The binder, an antibody Fv, covers a largely helical surface of a phosphopantetheine-binding protein from Nocardia. Glutamates lie beside exposed leucines there, and neighboring loops contribute a histidine, a cysteine and a threonine.

Target sequence: MAGIHEQLTALFVEDLRIERSRITPQTHLVADLGFDSLAFKITLSSIEARFAVKPPEQAAMECTTFDELALLVEECVRAQGVDRSVEPDAG

Starting design: VH: EVQLVESGGGVVQPGRSLRLSCAASEFTFSDHSMHWVRQAPGKGLEWVALIKSFAGLKYYADSVKGRFTISRDNSKNTLYLQMNSLRAEDTAVYYCARFKYGNSPSYRGMDVWGQGTTVTVSS VL: EIVMTQSPAFMSATPGDKVNISCKASQDIRSFRNWYQQKPGEAAIFIIQEITKLLPGISPRFSGSGYGTDFTLTINNIESEDAAYYFCLQSSPSSRTFGGGTKVEIK

The predicted pose of the binder on its target:
């Protein structure tokens, strides 16, 4: 099972058509990849489709690097799992 | 209207500690990165620290690394700056500021600032 | 560390003047370059983003330009209400650096 960084890399390559060689943890979303507001919105839609989470738009647009975006997605995935967890009582 | 109100400033001796607070209202505090910026008397602005809205990511100016700690409590809509080992050069008005993107793609900036709280470090 | 050198530190202008404030970054490393205005006793406000992009509600008398490491804030037809401290800012992935500021007075 691929980790969030690997899955997000696949999203960037497959959905955003970004060459894999341009994607490192330190890659700047705006300065290196040219992300604008539309690119962020498309990326968020793809994240929602692939990870079943909806990161806040402000938080996503505050991400500077690929690693920061991956960390945001990881946090959202973890929170989604916790929020939906219902433990049986005496079962 | 969006408001940021700083508190906790005062007069302290070098080497002492002080904790600043910034109370936020009228926006979703947990969605925004928050900054501390300071201004020494008669001088320009100096960025001090930021804390992102996610993953506990914190960044500091070199002048304060190891001495200052930025933190937030989203349940109280409050930003903090713990200032240890204070020096005379830390004397300044300390502002908190909200980070928000602008009205066009790729915009990022500190759009709302508090009124500031004054820290004076003197013997 | 990125150093922002801003000039002049102080200027005096007459209403109607065109005023230029210069900012030079020590290097251009994947950063955003912004301008802020701070009137006496007030918090700063954001006026120009990304060297040239005017924020909503800011007078079109303000404009920005620049290339490489050099960028300029221009105030056309300056008015008494423009008396303020002006700051450039650069933002890198893990830091922010303000220029030293320019105090503009109107005679």
């Amino acid at each position: 099972m691929a980790g969030i960084h690997e899955q997000l890399t696949a999203l960037f390559v497959e959905d955003l058509r970004i060459e894999r060689s341009r994607i490192t943890p330190q890659t700047h979303l705006v300065a290196d990849l040219g992300f604008d507001s539309l690119a962020f919105k498309i990326t968020l839609s793809s994240i929602e489709a692939r990870f079943a989470v909806k990161p806040p738009e402000q938080a996503a647009m505050e991400c500077t690097t690929f690693d920061e975006l991956a960390l945001l997605v990881e946090e959202c995935v973890r929170a989604q799992g916790v929020d939906r967890s219902v433990e049986p009582d005496a079962g | 209207e969006v408001q940021l109100v700083e508190s906790g400033g005062g007069v302290v001796q070098p080497g002492r500690s002080l904790r600043l607070s910034c109370a936020a209202s009228e926006f979703t505090f947990s969605d925004h990165s928050m900054h501390w910026v300071r201004q020494a008397p008669g001088k320009g602005l100096e960025w001090v620290a930021l804390i992102k809205s996610f993953a506990g990511l914190k960044y500091y100016a070199d002048s304060v690394k190891g001495r200052f700690t930025i933190s937030r409590d989203n349940s109280k809509n409050t930003l903090y700056l713990q200032m240890n080992s204070l020096r005379a050069e830390d004397t300044a008005v300390y502002y908190c500021a909200r980070f928000k993107y602008g009205n066009s793609p790729s915009y990022r900036g500190m759009d709302v600032w508090g009124q500031g709280t004054t820290v004076t470090v003197s013997s | 560390e990125i150093v922002m050198t801003q000039s002049p530190a102080f200027m005096s202008a007459t209403p109607g003047d065109k005023v230029n404030i210069s900012c030079k970054a020590s290097q251009d490393i994947r950063s955003f370059r912004n301008w802020y205005q701070q009137k006496p006793g007030e918090a700063a406000i954001f006026i120009i983003q990304e060297i040239t992009k005017l924020l909503p509600g800011i007078s079109p008398r303000f404009s920005g330009s620049g290339y490489g490491t050099d960028f300029t804030l221009t105030i056309n037809n300056i008015e008494s209400e423009d008396a303020a401290y002006y700051f450039c800012l650069q933002s890198s992935p893990s830091s922010r650096t303000f220029g030293g500021g320019t105090k503009v007075e109107i005679k």

Every structure and binding effect here is computed, not measured. Binder residues are marked VH or VL and numbered sequentially along each chain. Each step alters the template, the best design so far.

What happens with VH F54V and VH L57Q together?

Prediction: The pair is expected to hurt binding badly. In the template, the phenylalanine rests against target C63, E68 and L72, and the leucine against E68 and L71. The variant cannot be placed reliably, perhaps because a smaller valine and a polar glutamine offer too little nonpolar surface.

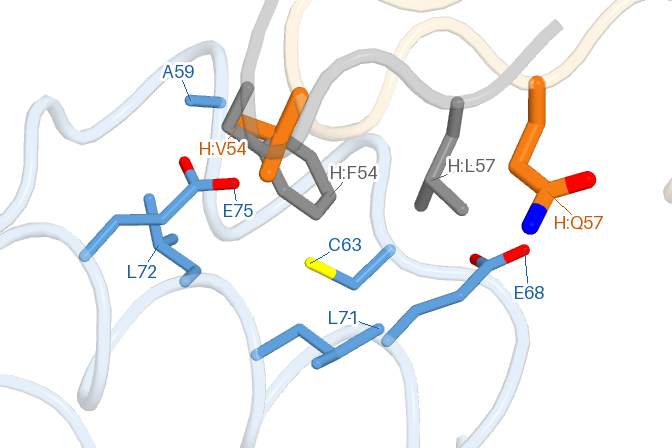
VH F54V and L57Q near target E68, L71 and L72, with old side chains gray, new ones orange and target residues blue. Throughout, dashed lines are the polar contacts of just the one model drawn; the text goes by what most predictions agree on, which may be fewer bonds.

How do VH S33T and VH L57F fare?

Prediction: They are predicted to diminish binding sharply. The serine makes a backbone hydrogen bond to target E62, while the leucine covers E68 and L71. Both swaps add bulk, and no dependable binding position emerges.

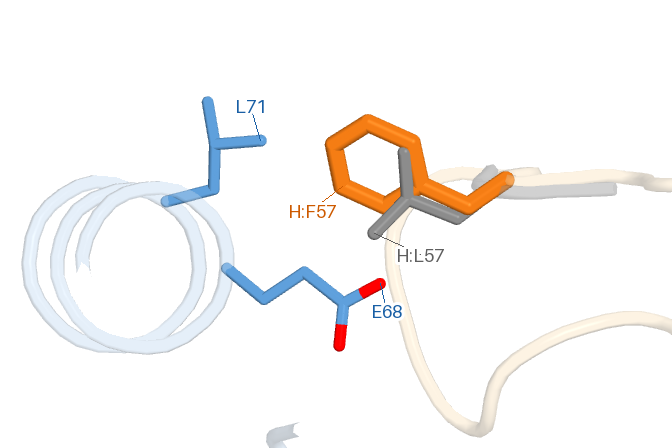
VH L57F near target E68 and L71, with the variant laid onto the earlier pose.

What does VH L57F do alone?

Prediction: It is expected to hurt greatly. Again the complex is uncertain, so the threonine is not needed for that result. A rigid ring may fit poorly where leucine meets target E68 and L71.

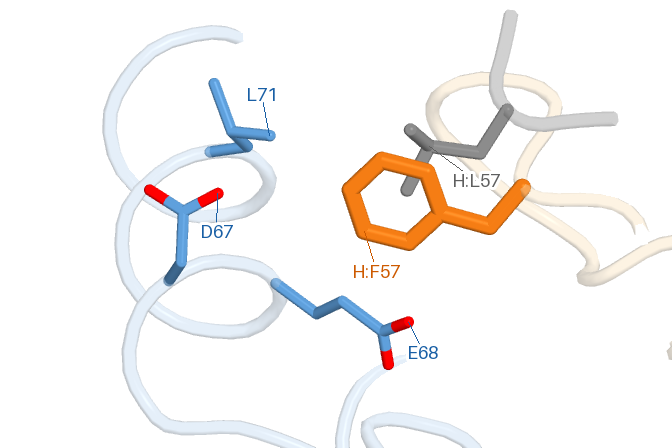
VH L57F beside target D67, E68 and L71.

What about VH K100L with VL P93S?

Prediction: These swaps are predicted to boost binding, and both enter the template. Leucine, like the lysine before it, only grazes target Q58, and serine largely gives up proline's contact with target H28 and T64. The binder shifts: VH S33 gains a hydrogen bond to target E62, VH S53 loses one, and VL R30 loses its salt bridge to target D32. These contacts do not readily explain the gain.

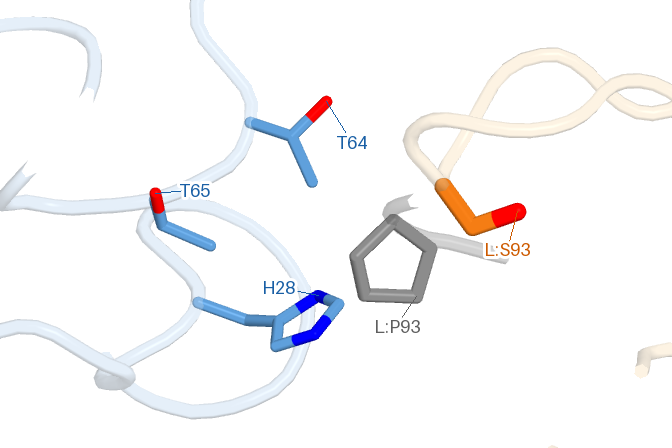
VL P93S beside target H28, T64 and T65.

Where do VH L57Y and VL S94N lead?

Prediction: Together they are expected to hurt. Leucine now leans on target E68; tyrosine also reaches L71 and hydrogen bonds to D67. Asparagine bonds to target T64 and E68, which serine hardly reaches. The added contacts leave the decline unexplained, though burying polar groups can cost more than their bonds repay.

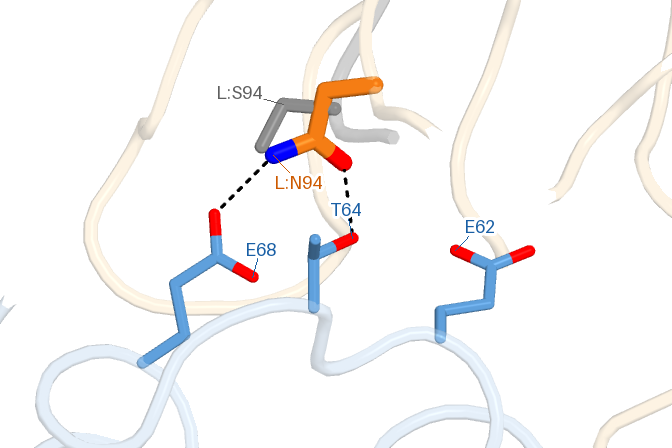
VL S94N near target E62, T64 and E68.

What follows from VH D31Q and VL S94D?

Prediction: This pair is expected to help, and the template takes both. Glutamine, like the aspartate it replaces, only brushes the surface around target Q58. The new VL aspartate hydrogen bonds to target T64, despite the nearby negative charge of E68, and VH S53 regains its bond to target E62. Those bonds may contribute, as may removing a VH charge facing an acidic surface; this step cannot separate the swaps.

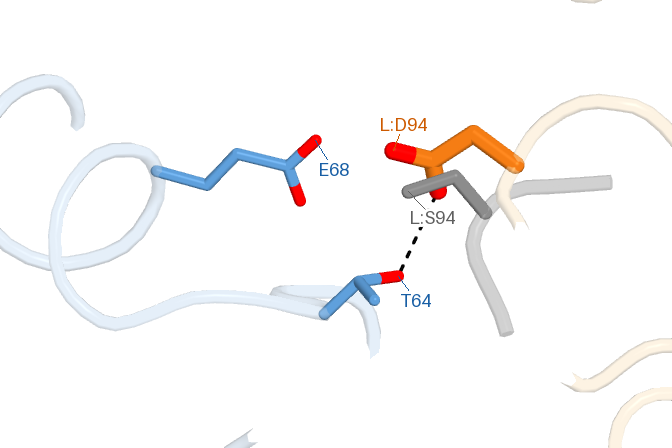
VL S94D beside target T64 and E68.

How does the template respond to VH F54R and VH R108S?

Prediction: The combination is predicted to diminish binding. Phenylalanine spans target A59, C63, E68 and L72; arginine keeps only L72 of these, adding a salt bridge to E75. Meanwhile, serine loses the hydrogen bonds from VH R108 to target T64 and the C63 backbone. The new charge pair apparently cannot offset these losses.

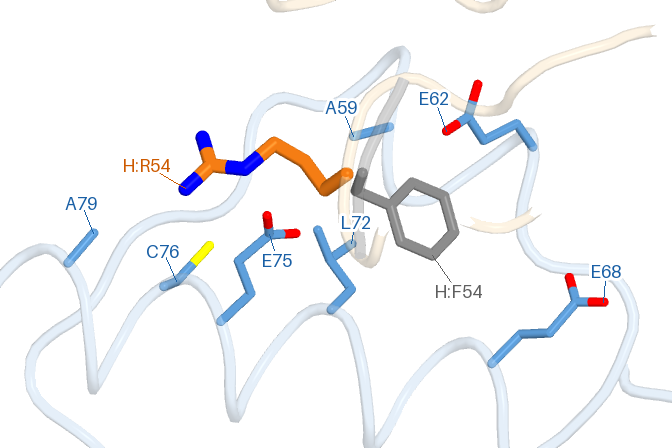
VH F54R among target A59, E68, L72 and E75.

And VH P105R with VH R108V?

Prediction: These are expected to hurt. Proline nestles against target V30, D36 and F40, whereas its replacement merely skims S37, K41 and E57. Valine drops the bonds to target C63 and T64, and VH S53 releases target E62. VH F99, VH Y101 and VL S31 find new contacts, seemingly too little to compensate.

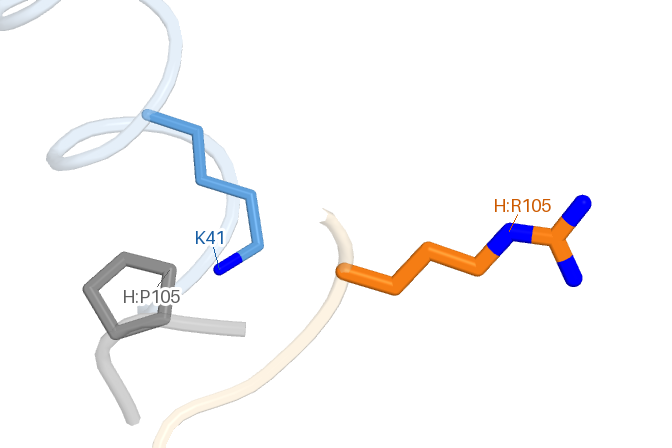
VH P105R near target K41, with the old binder laid onto the new pose.

What is the effect of VH S33M?

Prediction: Binding is expected to stay about level, so the template keeps serine. Methionine retains the backbone hydrogen bond to target E62 and trades the side-chain bond for packing, apparently an even exchange.

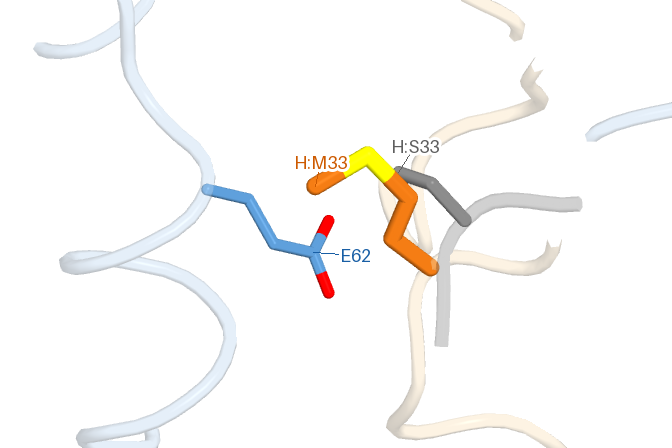
VH S33M beside target E62.

What comes of VH K52V?

Prediction: The swap is predicted to diminish binding severely. Lysine hydrogen bonds to target T64 and the E62 backbone and forms a salt bridge with E68. Valine's short, nonpolar side chain can do none of this, which probably explains why the variant finds no convincing placement.

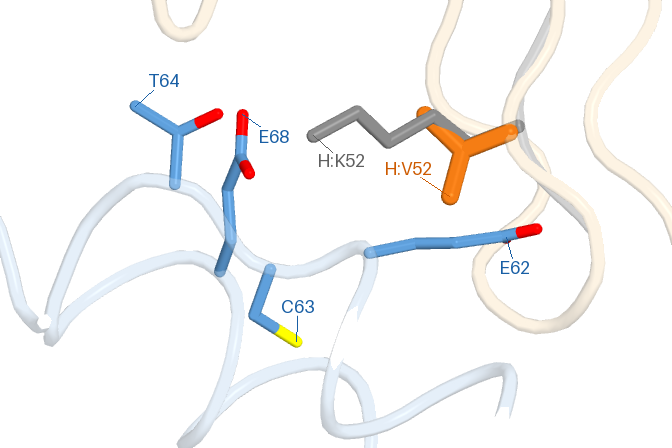
VH K52V near target E62, T64 and E68, with the variant laid onto the earlier pose.

How about VH F54Y and VH G56Q?

Prediction: They are expected to hurt a great deal. Tyrosine keeps target A59 and L72 and picks up P56, but leaves C63 and E68. Neither glycine nor glutamine holds a lasting contact, though VH R108 gains a bond to the target M61 backbone. The hydroxyl may displace the ring, or the loop may need glycine's flexibility.

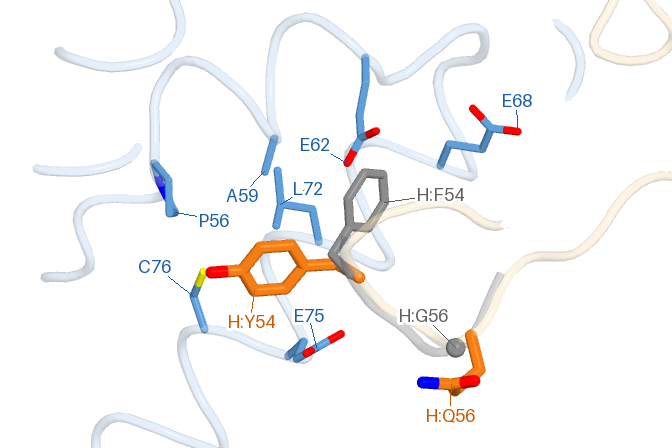
VH F54Y and G56Q near target P56, A59, E68 and L72.

What does VH K52I bring?

Prediction: Isoleucine is predicted to diminish binding steeply. No trustworthy complex emerges. Like valine, it lacks the charged tip that engages target E62, T64 and E68, so extra hydrocarbon seems no substitute.

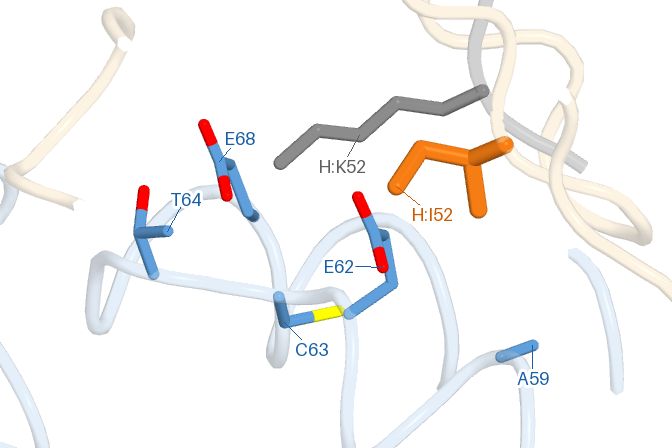
VH K52I near target E62, C63, T64 and E68.

What happens with VL R30G?

Prediction: Glycine is expected to help, and it joins the template. The arginine, already without its salt bridge, lies against target A31, while glycine makes no stable contact. The contacts give no clear reason, but confining a long, charged side chain without a partner may be costly.

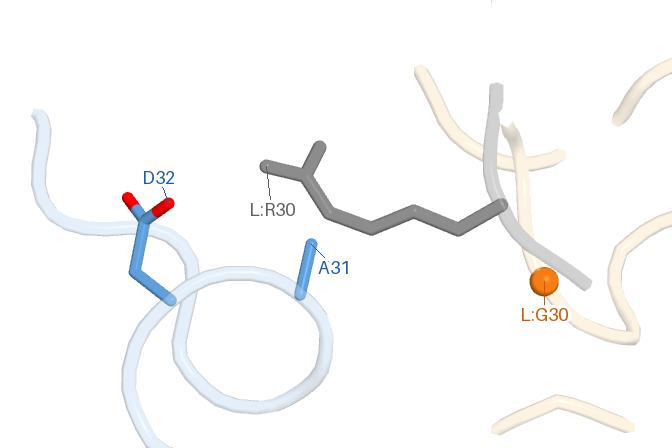
VL R30G beside target A31 and D32.

How does VL F32Y fare?

Prediction: It is predicted to diminish binding. Phenylalanine covers target H28 and V30, tyrosine only V30. VH S53 gains a backbone bond to target E62, but VH S33 loses a bond there, VH P105 leaves target V30, and VH R108 releases the target C63 backbone. One hydroxyl appears to unsettle contacts across both chains.

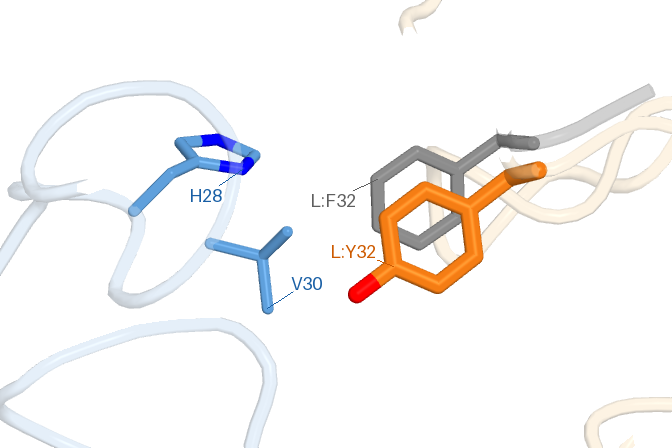
VL F32Y beside target H28 and V30.

What follows from VL D94S?

Prediction: Restoring serine is expected to hurt severely. The hydrogen bond to target T64 disappears, and VH P105 lifts away from target V30, D36 and F40, although VH Y101 gains a backbone bond to target Q58. This step isolates the aspartate, whose hold on T64 may help seat the neighboring VH loop.

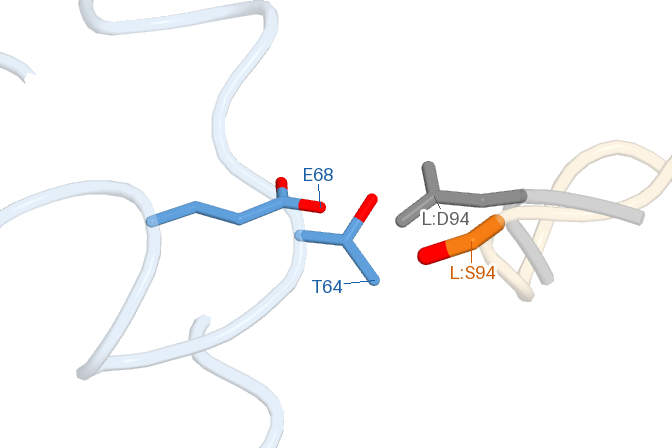
VL D94S near target T64 and E68.

What about VL F32Y with VL S93P?

Prediction: The pair is predicted to diminish binding greatly. Tyrosine again leaves target H28, while proline meets H28 and T64, where serine has no persistent contact. VH S53 gains its backbone bond to target E62, but VH R108 loses its bond to target T64, and VL S92 its backbone bond to target H28. Since tyrosine alone costs less, proline seems to add harm here, possibly by crowding out those bonds.

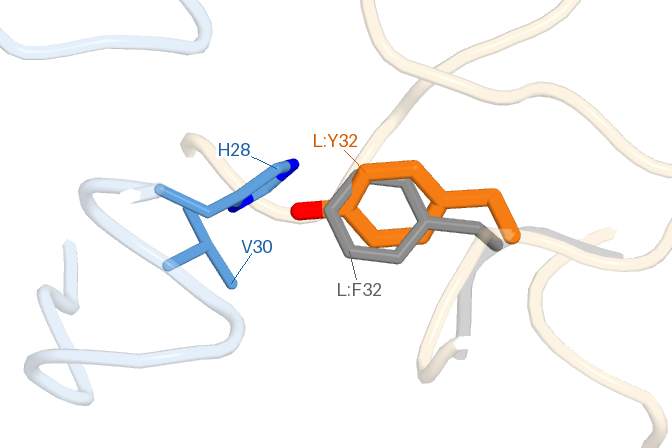
VL F32Y near target H28 and V30.

The best design carries VH D31Q and K100L with VL R30G, P93S and S94D. Together they are predicted to boost binding greatly over the start, in a confidently modelled complex.

Final design: VH: EVQLVESGGGVVQPGRSLRLSCAASEFTFSQHSMHWVRQAPGKGLEWVALIKSFAGLKYYADSVKGRFTISRDNSKNTLYLQMNSLRAEDTAVYYCARFLYGNSPSYRGMDVWGQGTTVTVSS VL: EIVMTQSPAFMSATPGDKVNISCKASQDIGSFRNWYQQKPGEAAIFIIQEITKLLPGISPRFSGSGYGTDFTLTINNIESEDAAYYFCLQSSSDSRTFGGGTKVEIK

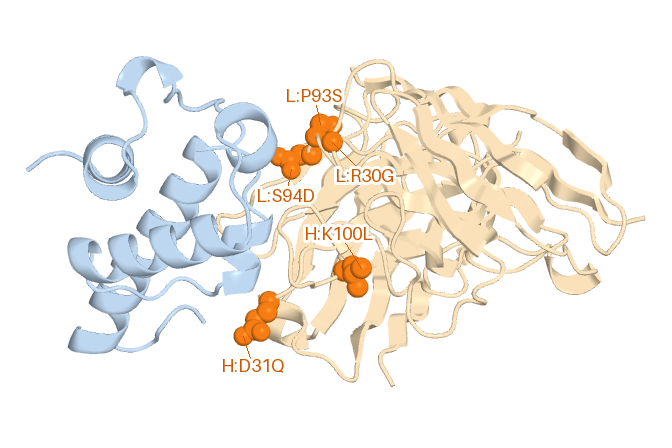
The whole final complex, with the target pale blue, the binder pale orange and side chains that differ from the start as orange spheres.

So what does this target want? Around target E62, T64 and E68, the predictions favor long, positive side chains and hydrogen bonds: lysine at VH 52 and probably arginine at VH 108, which is changed only in paired swaps. They also favor aspartate over serine at VL 94, despite the nearby like charge. VH 33 accepts serine or methionine, its backbone bonding to target E62 with either.

On the flanks, the predictions favor closely fitted nonpolar groups: VH F54 and L57 against target L72 and L71, VL F32 against target H28 and V30, and VH P105 against target V30 and F40. The evidence for VH F54 and P105 likewise comes from pairs. At the edge, glycine at VL 30 and serine at VL 93 are preferred even without firm contacts.

The predictions argue against branched hydrocarbons at VH 52, phenylalanine at VH 57, and tyrosine at VL 32, especially alongside proline at VL 93.